# Fitting a nanobody to a STAS-like domain, edit by edit

This site asks a binder to handle two kinds of chemistry at once. Its helices offer nonpolar side chains bordered by charged ones, while the neighboring strand and loop expose backbone groups that need hydrogen-bond partners once water is displaced. The target is the STAS-like domain-containing protein from *Desulfovirgula thermocuniculi* (possibly just one domain of it), and the binder is a 118-residue nanobody. Every structure and outcome here is predicted, and none is measured.

Target sequence: MRLFLGRYGPCLAGRALGREVRERIRETLAGSDRVILDFGGVEVASHGFCDEAFGKLAQEMGFSAFKRAVRFSNCSEDVAAVVRYALRERSRAVEGV

Starting nanobody: QVKLEESGGGLVQAGGSLRLSCAASGRDFDIGAAGWFRQTPGKERELVAAINRSGSRTHYADSVKGRFTISRDNAKSTVYLQMNSLKPEDTAVYYCAAKDIIWLTLYWGPGTQVTVSS

Here is the predicted structure of the unmutated complex.
Amino acid sequence: MRLFLGRYGPCLAGRALGREVRERIRETLAGSDRVILDFGGVEVASHGFCDEAFGKLAQEMGFSAFKRAVRFSNCSEDVAAVVRYALRERSRAVEGV
Amino acid sequence: QVKLEESGGGLVQAGGSLRLSCAASGRDFDIGAAGWFRQTPGKERELVAAINRSGSRTHYADSVKGRFTISRDNAKSTVYLQMNSLKPEDTAVYYCAAKDIIWLTLYWGPGTQVTVSS
């Protein structure tokens, strides 16, 4: 199942949008084993958006389960860096106390 | 599961050309940094060429500079190695290596044989 994030415009910003996307991913995974997040048309993604949409979800699901279920597609280098940073921050929080 | 597959290897006479391709098979997968390595029996695998995600930065081993060109087509999730002016010492198994753009996991292809006859 593929979700096209470019539908929200070229700039993915704000925690409210991040929460909406997280819920869409969760809904998709209720009916499918995996989801492909298509970043075609996305030029910028903020840290707050990525943390809400992906960081918090990965923490809730467990990182192994998230990695198996969620695929990222068509990310620019800049967008990929922000996604990695958000995921890494949540991974460090889990590894802490 | 991500799989990388090389193609384009084979037997060629010295002075000839080959173009190797490396494609992700079976699903959507964004290739970050990628490269080609080669190995002959009894020797360590050596880097031949590398390319960043955008294609703006490349690196070549001294032994192949001016003869080999690495390139990529991100729309097809494919990395290429154009090998010109081939020499018998280029004979090796050529391996594609690529990192996932998000998780930075390094993946290797199974390799393709290139044999350059004198």
């Amino acid at each position: 199942m593929r979700l096209f994030l470019g539908r929200y415009g070229p700039c993915l910003a704000g925690r409210a949008l991040g929460r909406e996307v997280r819920e869409r991913i969760r809904e998709t995974l209720a009916g499918s084993d995996r989801v492909i997040l298509d970043f075609g048309g996305v030029e910028v993604a903020s840290h707050g958006f990525c943390d809400e949409a992906f960081g918090k979800l990965a923490q809730e699901m467990g990182f192994s389960a998230f990695k198996r279920a969620v695929r990222f597609s068509n990310c620019s280098e800049d967008v990929a860096a922000v996604v990695r940073y958000a995921l890494r921050e949540r991974s460090r929080a889990v590894e802490g106390v | 599961q991500v799989k990388l597959e090389e193609s384009g290897g084979g037997l060629v006479q010295a002075g000839g050309s080959l173009r190797l391709s490396c494609a992700a098979s079976g699903r959507d997968f964004d290739i970050g940094a990628a490269g080609w390595f080669r190995q002959t029996p009894g020797k360590e695998r050596e880097l031949v060429a590398a390319i960043n995600r955008s294609g703006s930065r490349t690196h070549y081993a001294d032994s192949v500079k001016g003869r080999f060109t690495i390139s990529r087509d991100n729309a097809k999730s494919t990395v290429y190695l154009q090998m010109n002016s081939l020499k018998p010492e280029d004979t090796a198994v050529y391996y594609c290596a690529a990192k996932d753009i998000i998780w930075l996991t390094l993946y290797w292809g199974p390799g393709t044989q290139v044999t350059v006859s004198s």

Numbering runs sequentially along each chain, with no antibody scheme, and all edits are in the binder.

At the start, the binder's CDR3 lays I101, I102, W103 and L104 against the target's helices. In CDR1, D28 forms a salt bridge with target R2, and D30 hydrogen-bonds to the backbone of target N74 and C75. R53 in CDR2 reaches the same loop.

## 1. D28F, I101W, I102M

Combining D28F, I101W and I102M gives a mutant that ranks far worse than the start. D28F removes the charge paired with target R2, while the CDR3 edits reshape two side chains lying against target A80. The mutant cannot be placed reliably on the target, so its new contacts are unknown, and any of the edits could be responsible.

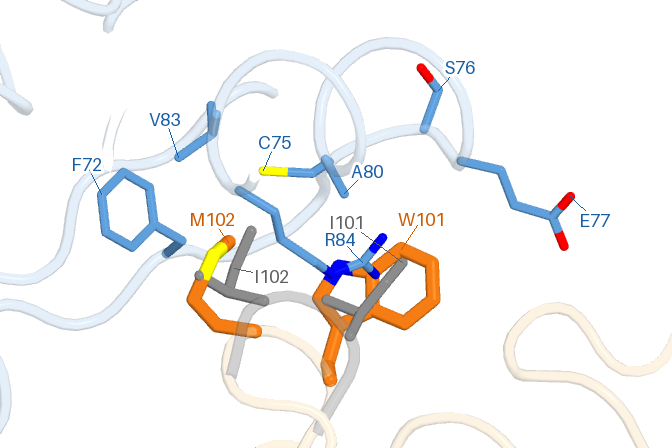
I102M and I101W near target F72, A80, V83 and R84, with old side chains gray, new ones orange and target residues blue. These views use one predicted model apiece and draw its polar contacts as dashes; only those that persist from model to model count as bonds in the text.

## 2. I101L

I101L is predicted to be harmless, ranking about level with the start, and is not kept. Leucine at this CDR3 position preserves the contact with target A80 and the backbone hydrogen bond to target R84, and also reaches target C75. The two similarly sized aliphatic side chains seem to do much the same job.

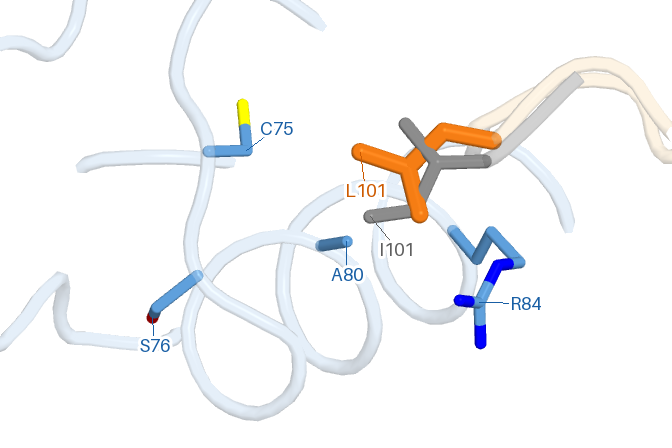
I101L beside target C75, S76, A80 and R84.

## 3. R53H

With R53H in CDR2, computed binding hardly moves, and the start remains the best design so far. Histidine still rests against target E77 but gives up the hydrogen bonds to that residue and to the backbone of target C75. Those bonds may yield little net benefit, as often happens when water can replace them.

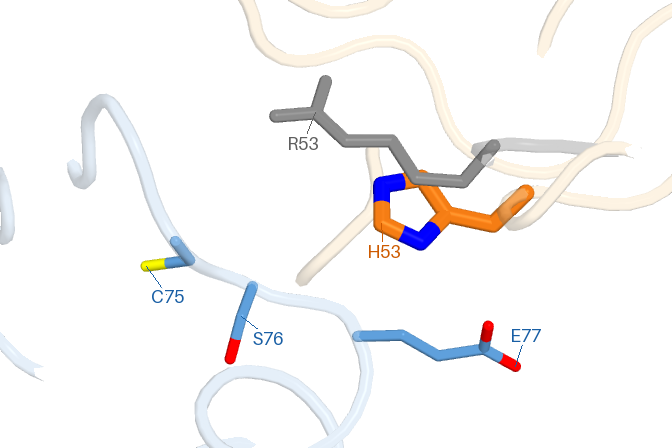
R53H with target C75, S76 and E77.

## 4. D30Y, I102M, W103E

The predicted effect of D30Y, I102M and W103E is strongly negative. No dependable complex emerges, leaving only the old contacts to reason from. W103E puts a carboxylate where an indole covered target F66, K67 and L87, and D30Y puts a large ring where a short side chain bonded to the target's loop. Either could hurt, as could I102M.

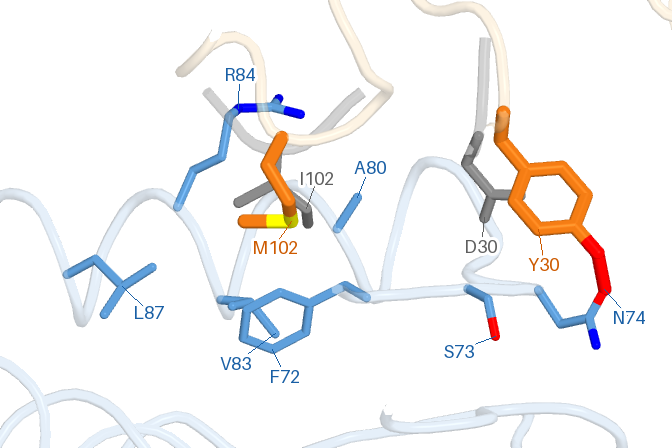
I102M and D30Y among target F72, S73, N74, A80 and V83.

## 5. D28Q, I102F

D28Q with I102F sends computed binding sharply down, and the binding geometry becomes uncertain. Glutamine cannot supply the charge for the salt bridge to target R2. Phenylalanine is nonpolar, but its rigid ring may not fit where binder I102 sits among target F72, A80 and V83. This mutant cannot separate the two explanations.

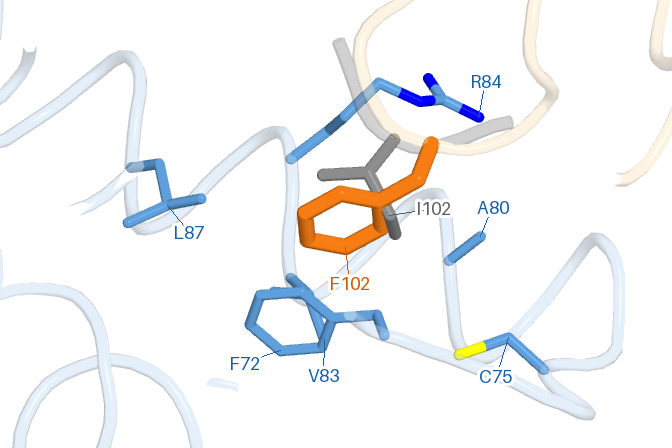
I102F with target F72, C75, A80, V83 and L87.

## 6. N52Y, L104M, T105V

The mutant carrying N52Y, L104M and T105V ranks worse than the start. In CDR2, N52 only grazes target E77, and tyrosine adds considerable bulk there. In CDR3, L104 leans on target R84, and T105 hydrogen-bonds to target K67 through a hydroxyl that valine lacks. Without a trustworthy model of the new complex, the cause stays open.

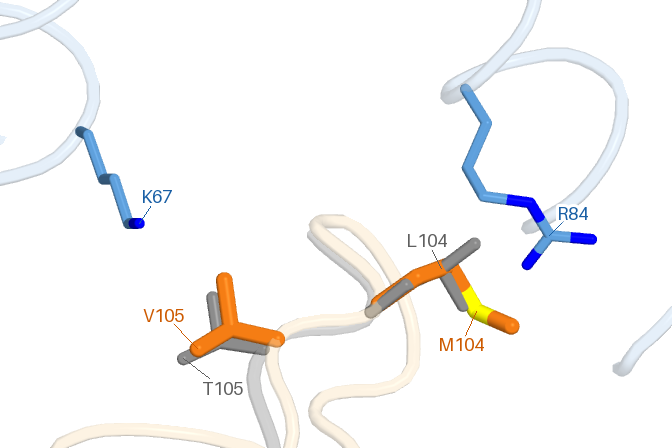
L104M and T105V near target K67 and R84.

## 7. I102Q

On its own, I102Q is predicted to be very harmful. Isoleucine fills the nonpolar patch formed by target F72, A80 and V83, and with glutamine the nanobody has no well-defined placement. The likely reason is that burying an amide costs its hydrogen bonds to water, which these side chains cannot repay. This single edit shows that position 102 matters in its own right.

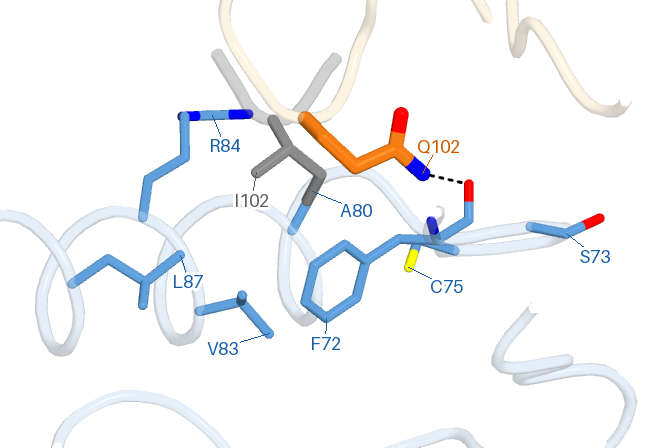
I102Q facing target F72, C75, A80, V83 and L87.

## 8. D30A, I102L, L104I

Together, D30A, I102L and L104I rank far worse than the start, with no reliable complex to inspect. Alanine cannot make binder D30's side-chain hydrogen bonds to target N74 and C75. The CDR3 edits only move a branch point, but that can matter in a snug fit. Lost polar contacts, altered shape or both could be at work.

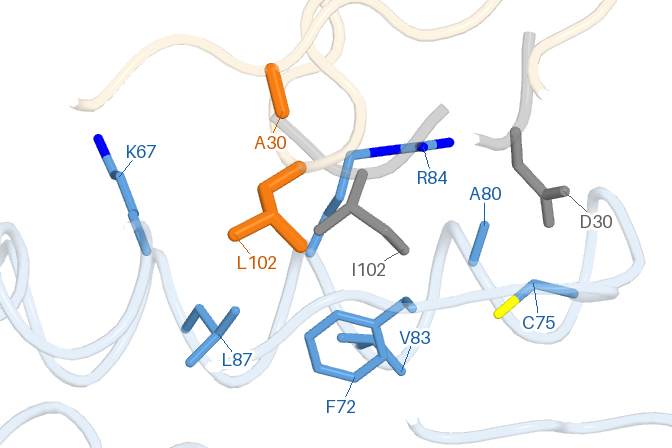
I102L and D30A with target F72, C75, A80 and V83.

## 9. D30S

Computed binding goes up with D30S, and this mutant becomes the best design so far. Serine keeps the hydrogen bonds to the backbone of target N74 and C75. It gives up aspartate's packing against target S73, while its main chain now bonds to that of target F72. A small, neutral hydroxyl plausibly lets CDR1 settle against the strand without the cost of partly burying a charge.

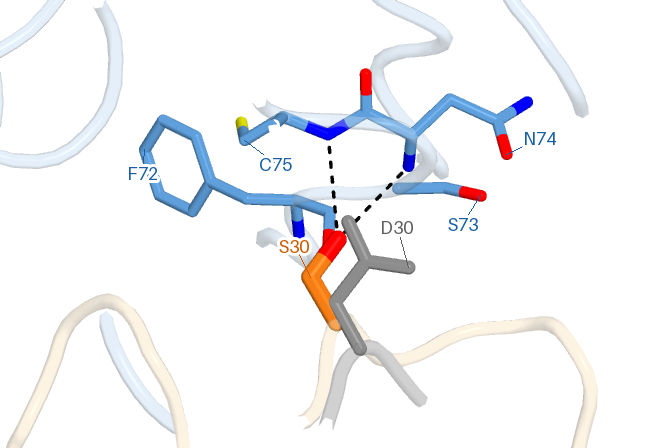
D30S alongside target F72, S73, N74 and C75.

## 10. F29V

Adding F29V to the D30S design has an essentially neutral predicted effect, so it is not adopted. Binder F29 only brushes target F72, and valine makes no lasting contact. Binder S30 loses its bonds to target F72 and C75, and binder I101 leaves target E77. Since the ranking holds anyway, the F72 bond is probably not the whole explanation for serine's advantage.

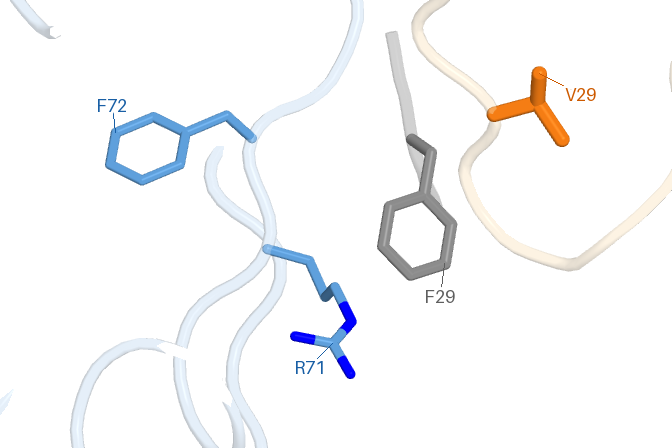
F29V next to target R71 and F72.

## 11. D28F, I101P, I102M

D28F, I101P and I102M are jointly predicted to be very harmful to the D30S design. Proline restricts the CDR3 backbone at a residue whose main chain bonds to target R84, and might displace neighboring position 102, itself edited here. The charge facing target R2 is also gone. These remain suspicions, because the mutant finds no convincing position on the target.

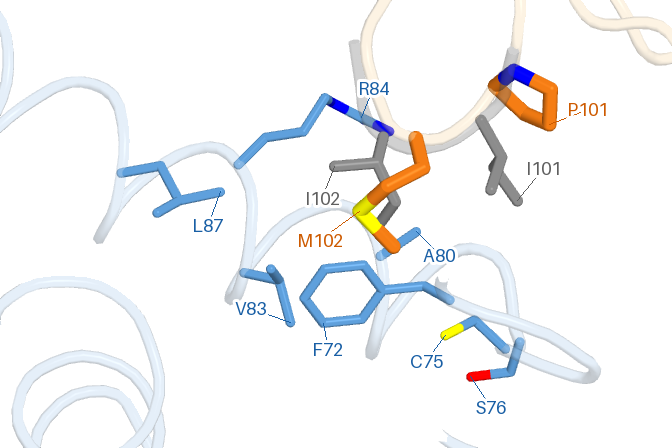
I102M and I101P near target F72, A80, V83 and R84.

## 12. W103A

W103A ranks far worse than the best design so far. This CDR3 tryptophan spans target F66, K67 and L87, a broad surface that alanine's methyl group cannot cover, and the modelled complex becomes unreliable without it. As the edit stands alone, W103 looks like a second nonpolar anchor beside binder I102.

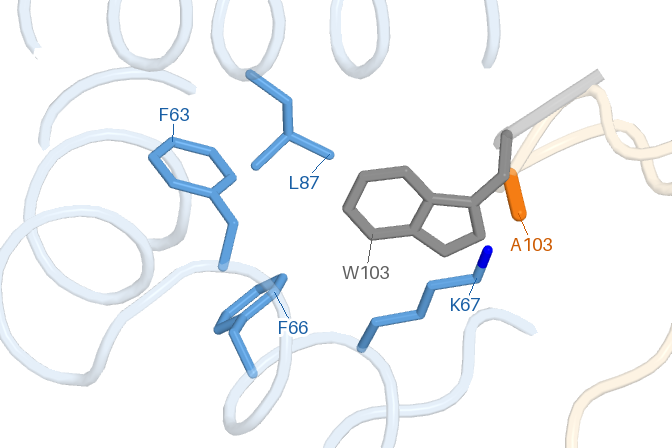
W103A laid onto the earlier design's pose, with target F63, F66, K67 and L87.

## 13. D28N, I101R

For D28N plus I101R, the predicted effect is large and negative. Asparagine keeps roughly aspartate's shape but drops the charge that attracts target R2. Arginine brings a long, positive side chain to a spot beside target A80 and R84, although target E77 is also close by. The mutant's placement is too uncertain to say which edit matters more.

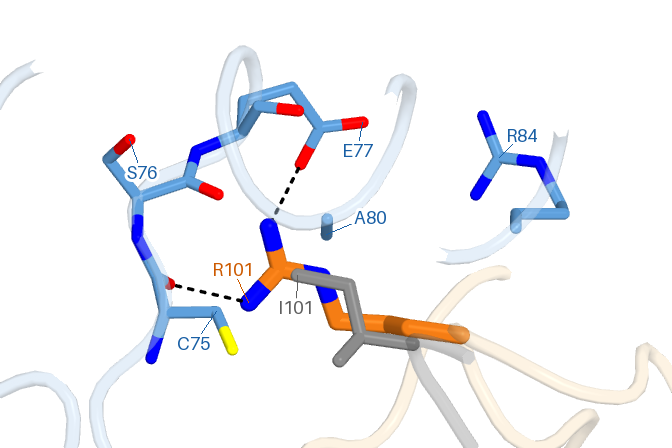
I101R among target C75, S76, E77, A80 and R84.

## 14. D28I, S30W

When D28I and S30W are combined, computed binding goes down steeply and no credible bound arrangement remains. Isoleucine might suit target I36 but cannot pair with target R2. Tryptophan replaces a small hydroxyl tucked against the backbone of target N74 and C75, so crowding is another reasonable guess.

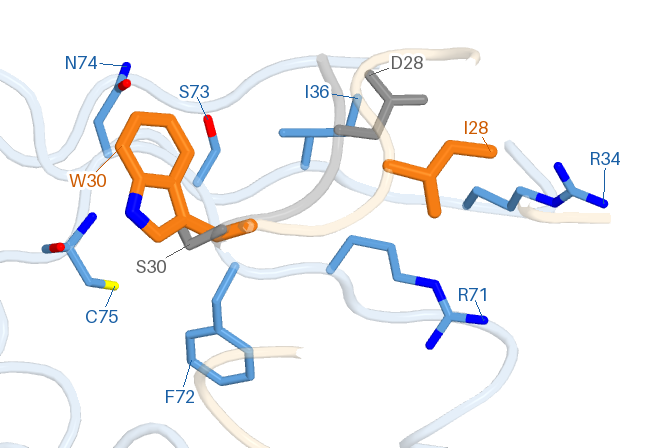
S30W and D28I with target I36, R71, F72, N74 and C75.

## 15. F29V, R53Q

F29V with R53Q ranks about the same as the D30S design, which stays in place. Glutamine reproduces arginine's contacts with target C75 and E77, suggesting that position 53 needs no positive charge. Valine just skims target R71. Binder N52 and S54 gain hydrogen bonds to target E77, binder I101 shifts from target E77 to C75, and binder S30 loses its bonds to target F72 and C75. The gains and losses may simply cancel.

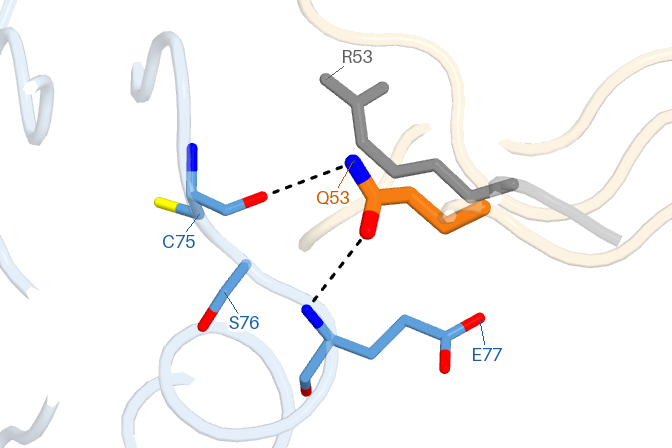
R53Q beside target C75, S76 and E77.

## 16. A34M, R53Q

A34M with R53Q is predicted to be helpful, and both join D30S in the best design so far. Binder Q53 now hydrogen-bonds to the backbone of target C75 and E77 and lies against target S76. In CDR1, R27 gains a backbone bond to target R2, and S30 gains packing against target C75.

Position 34 has no persistent target contact before or after, so any effect of methionine is presumably indirect, perhaps through support of the binding loops. A34M is never tested alone, so the credit belongs to the pair.

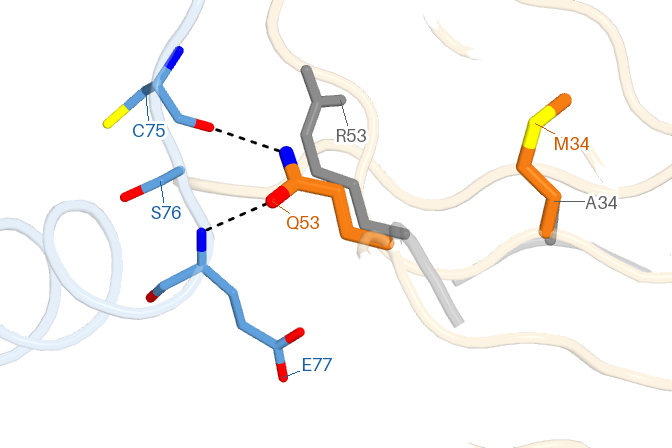
R53Q and A34M, shown with target C75, S76 and E77.

## 17. D28E, F29L, T105L

D28E, F29L and T105L have a negative predicted effect on the best design so far. Glutamate stays against target I36 but trades the salt bridge with target R2 for bridges with R34 and R71. Binder L29 gives up phenylalanine's packing against target R71, and L105 loses threonine's faint contact with target K67. The contacts do not clearly explain the drop, but they show that new salt bridges need not mean a better design.

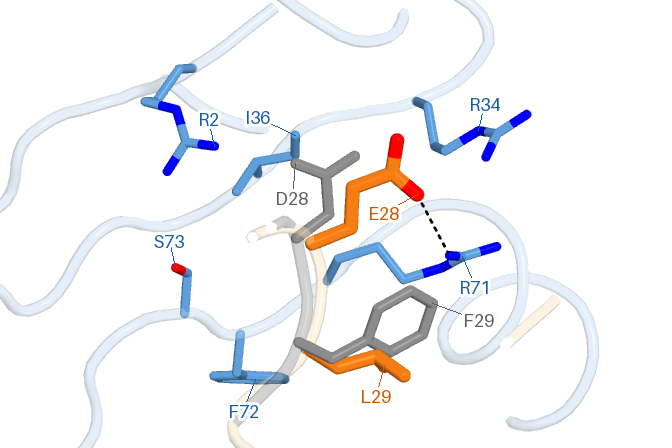
D28E and F29L near target R2, R34, I36 and R71.

## 18. R27T, D28R

The R27T and D28R mutant ranks worse than the best design so far. Position 27 loses its backbone hydrogen bonds to target R2 and S73. Position 28 loses its salt bridge and its contact with target I36, keeping only glancing contact with target R2 and R71. Repulsion among arginines is a natural inference, though R27T may contribute too.

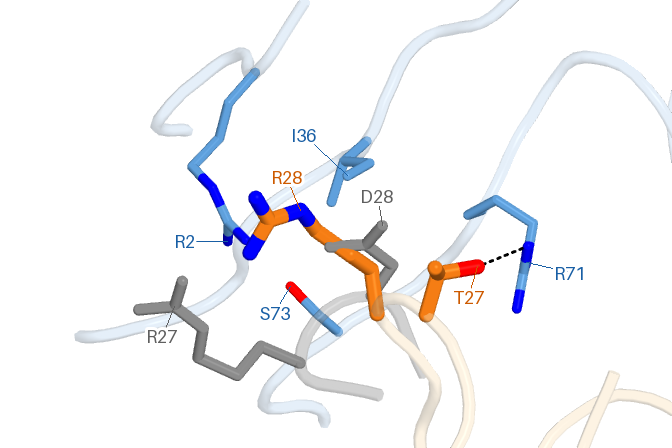
D28R and R27T with target R2, I36, R71 and S73.

## 19. F29V, D100E, I101L

With F29V, D100E and I101L, computed binding goes up, and all three are carried forward. Binder V29 no longer lies against target R71, while binder D28 now does, perhaps using room left by the ring. Binder Q53 adds contacts with target E77. L101 keeps isoleucine's contacts, and position 100 has no steady target contact with either acid.

F29V and I101L are each neutral alone in earlier designs. The gain could therefore reflect an indirect effect of D100E, the combination or the changed background.

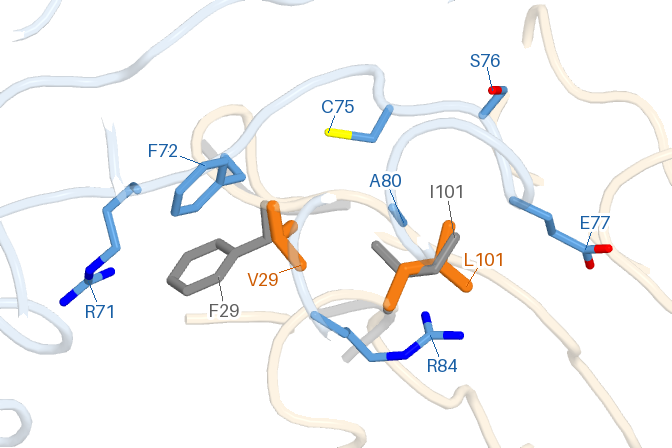
I101L and F29V among target R71, F72, E77, A80 and R84.

## The final design

Mutant 19 is the overall best and ranks far better than the start, with a confidently predicted interface. It carries F29V, D30S, A34M, R53Q, D100E and I101L.

Final sequence: QVKLEESGGGLVQAGGSLRLSCAASGRDVSIGAMGWFRQTPGKERELVAAINQSGSRTHYADSVKGRFTISRDNAKSTVYLQMNSLKPEDTAVYYCAAKELIWLTLYWGPGTQVTVSS

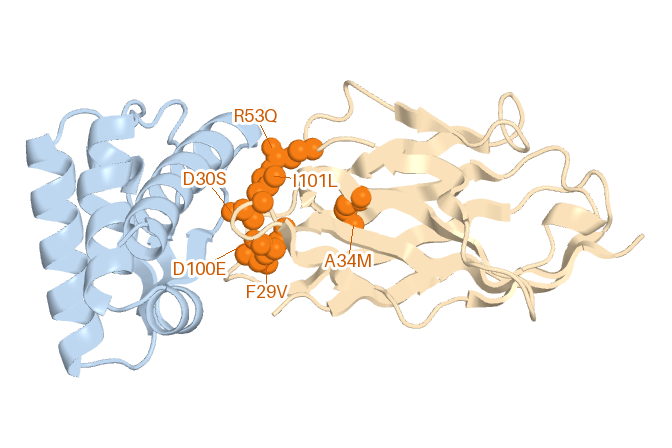
The whole final complex, with the target pale blue, the binder pale orange and side chains that differ from the start as orange spheres.

## What this target wants from a binder

On the helices, the predictions favor two nonpolar anchors: binder I102 against target F72, A80 and V83, and binder W103 across target F66, K67 and L87. Isoleucine is the safest choice at 102, although methionine, phenylalanine and leucine fare badly only in tests that include other edits. Flanking the anchors, binder position 101 accepts isoleucine or leucine, and L104 rests on target R84.

Along the strand and loop, they favor a small, neutral hydrogen-bonding residue at binder position 30, with serine ahead of aspartate. Position 53 is more tolerant, and glutamine there is favored in combination with M34. Aspartate appears preferred at binder position 28, where it faces the target's arginines and finally pairs with target R71. Every mutant that replaces it ranks worse, though none changes it alone.

The predictions argue most directly against making position 102 polar or cutting W103 down to a small side chain. On the weaker evidence of combined edits, they also argue against bulky rings at 30, proline, arginine or tryptophan at 101, and removing or reversing the negative charge at 28.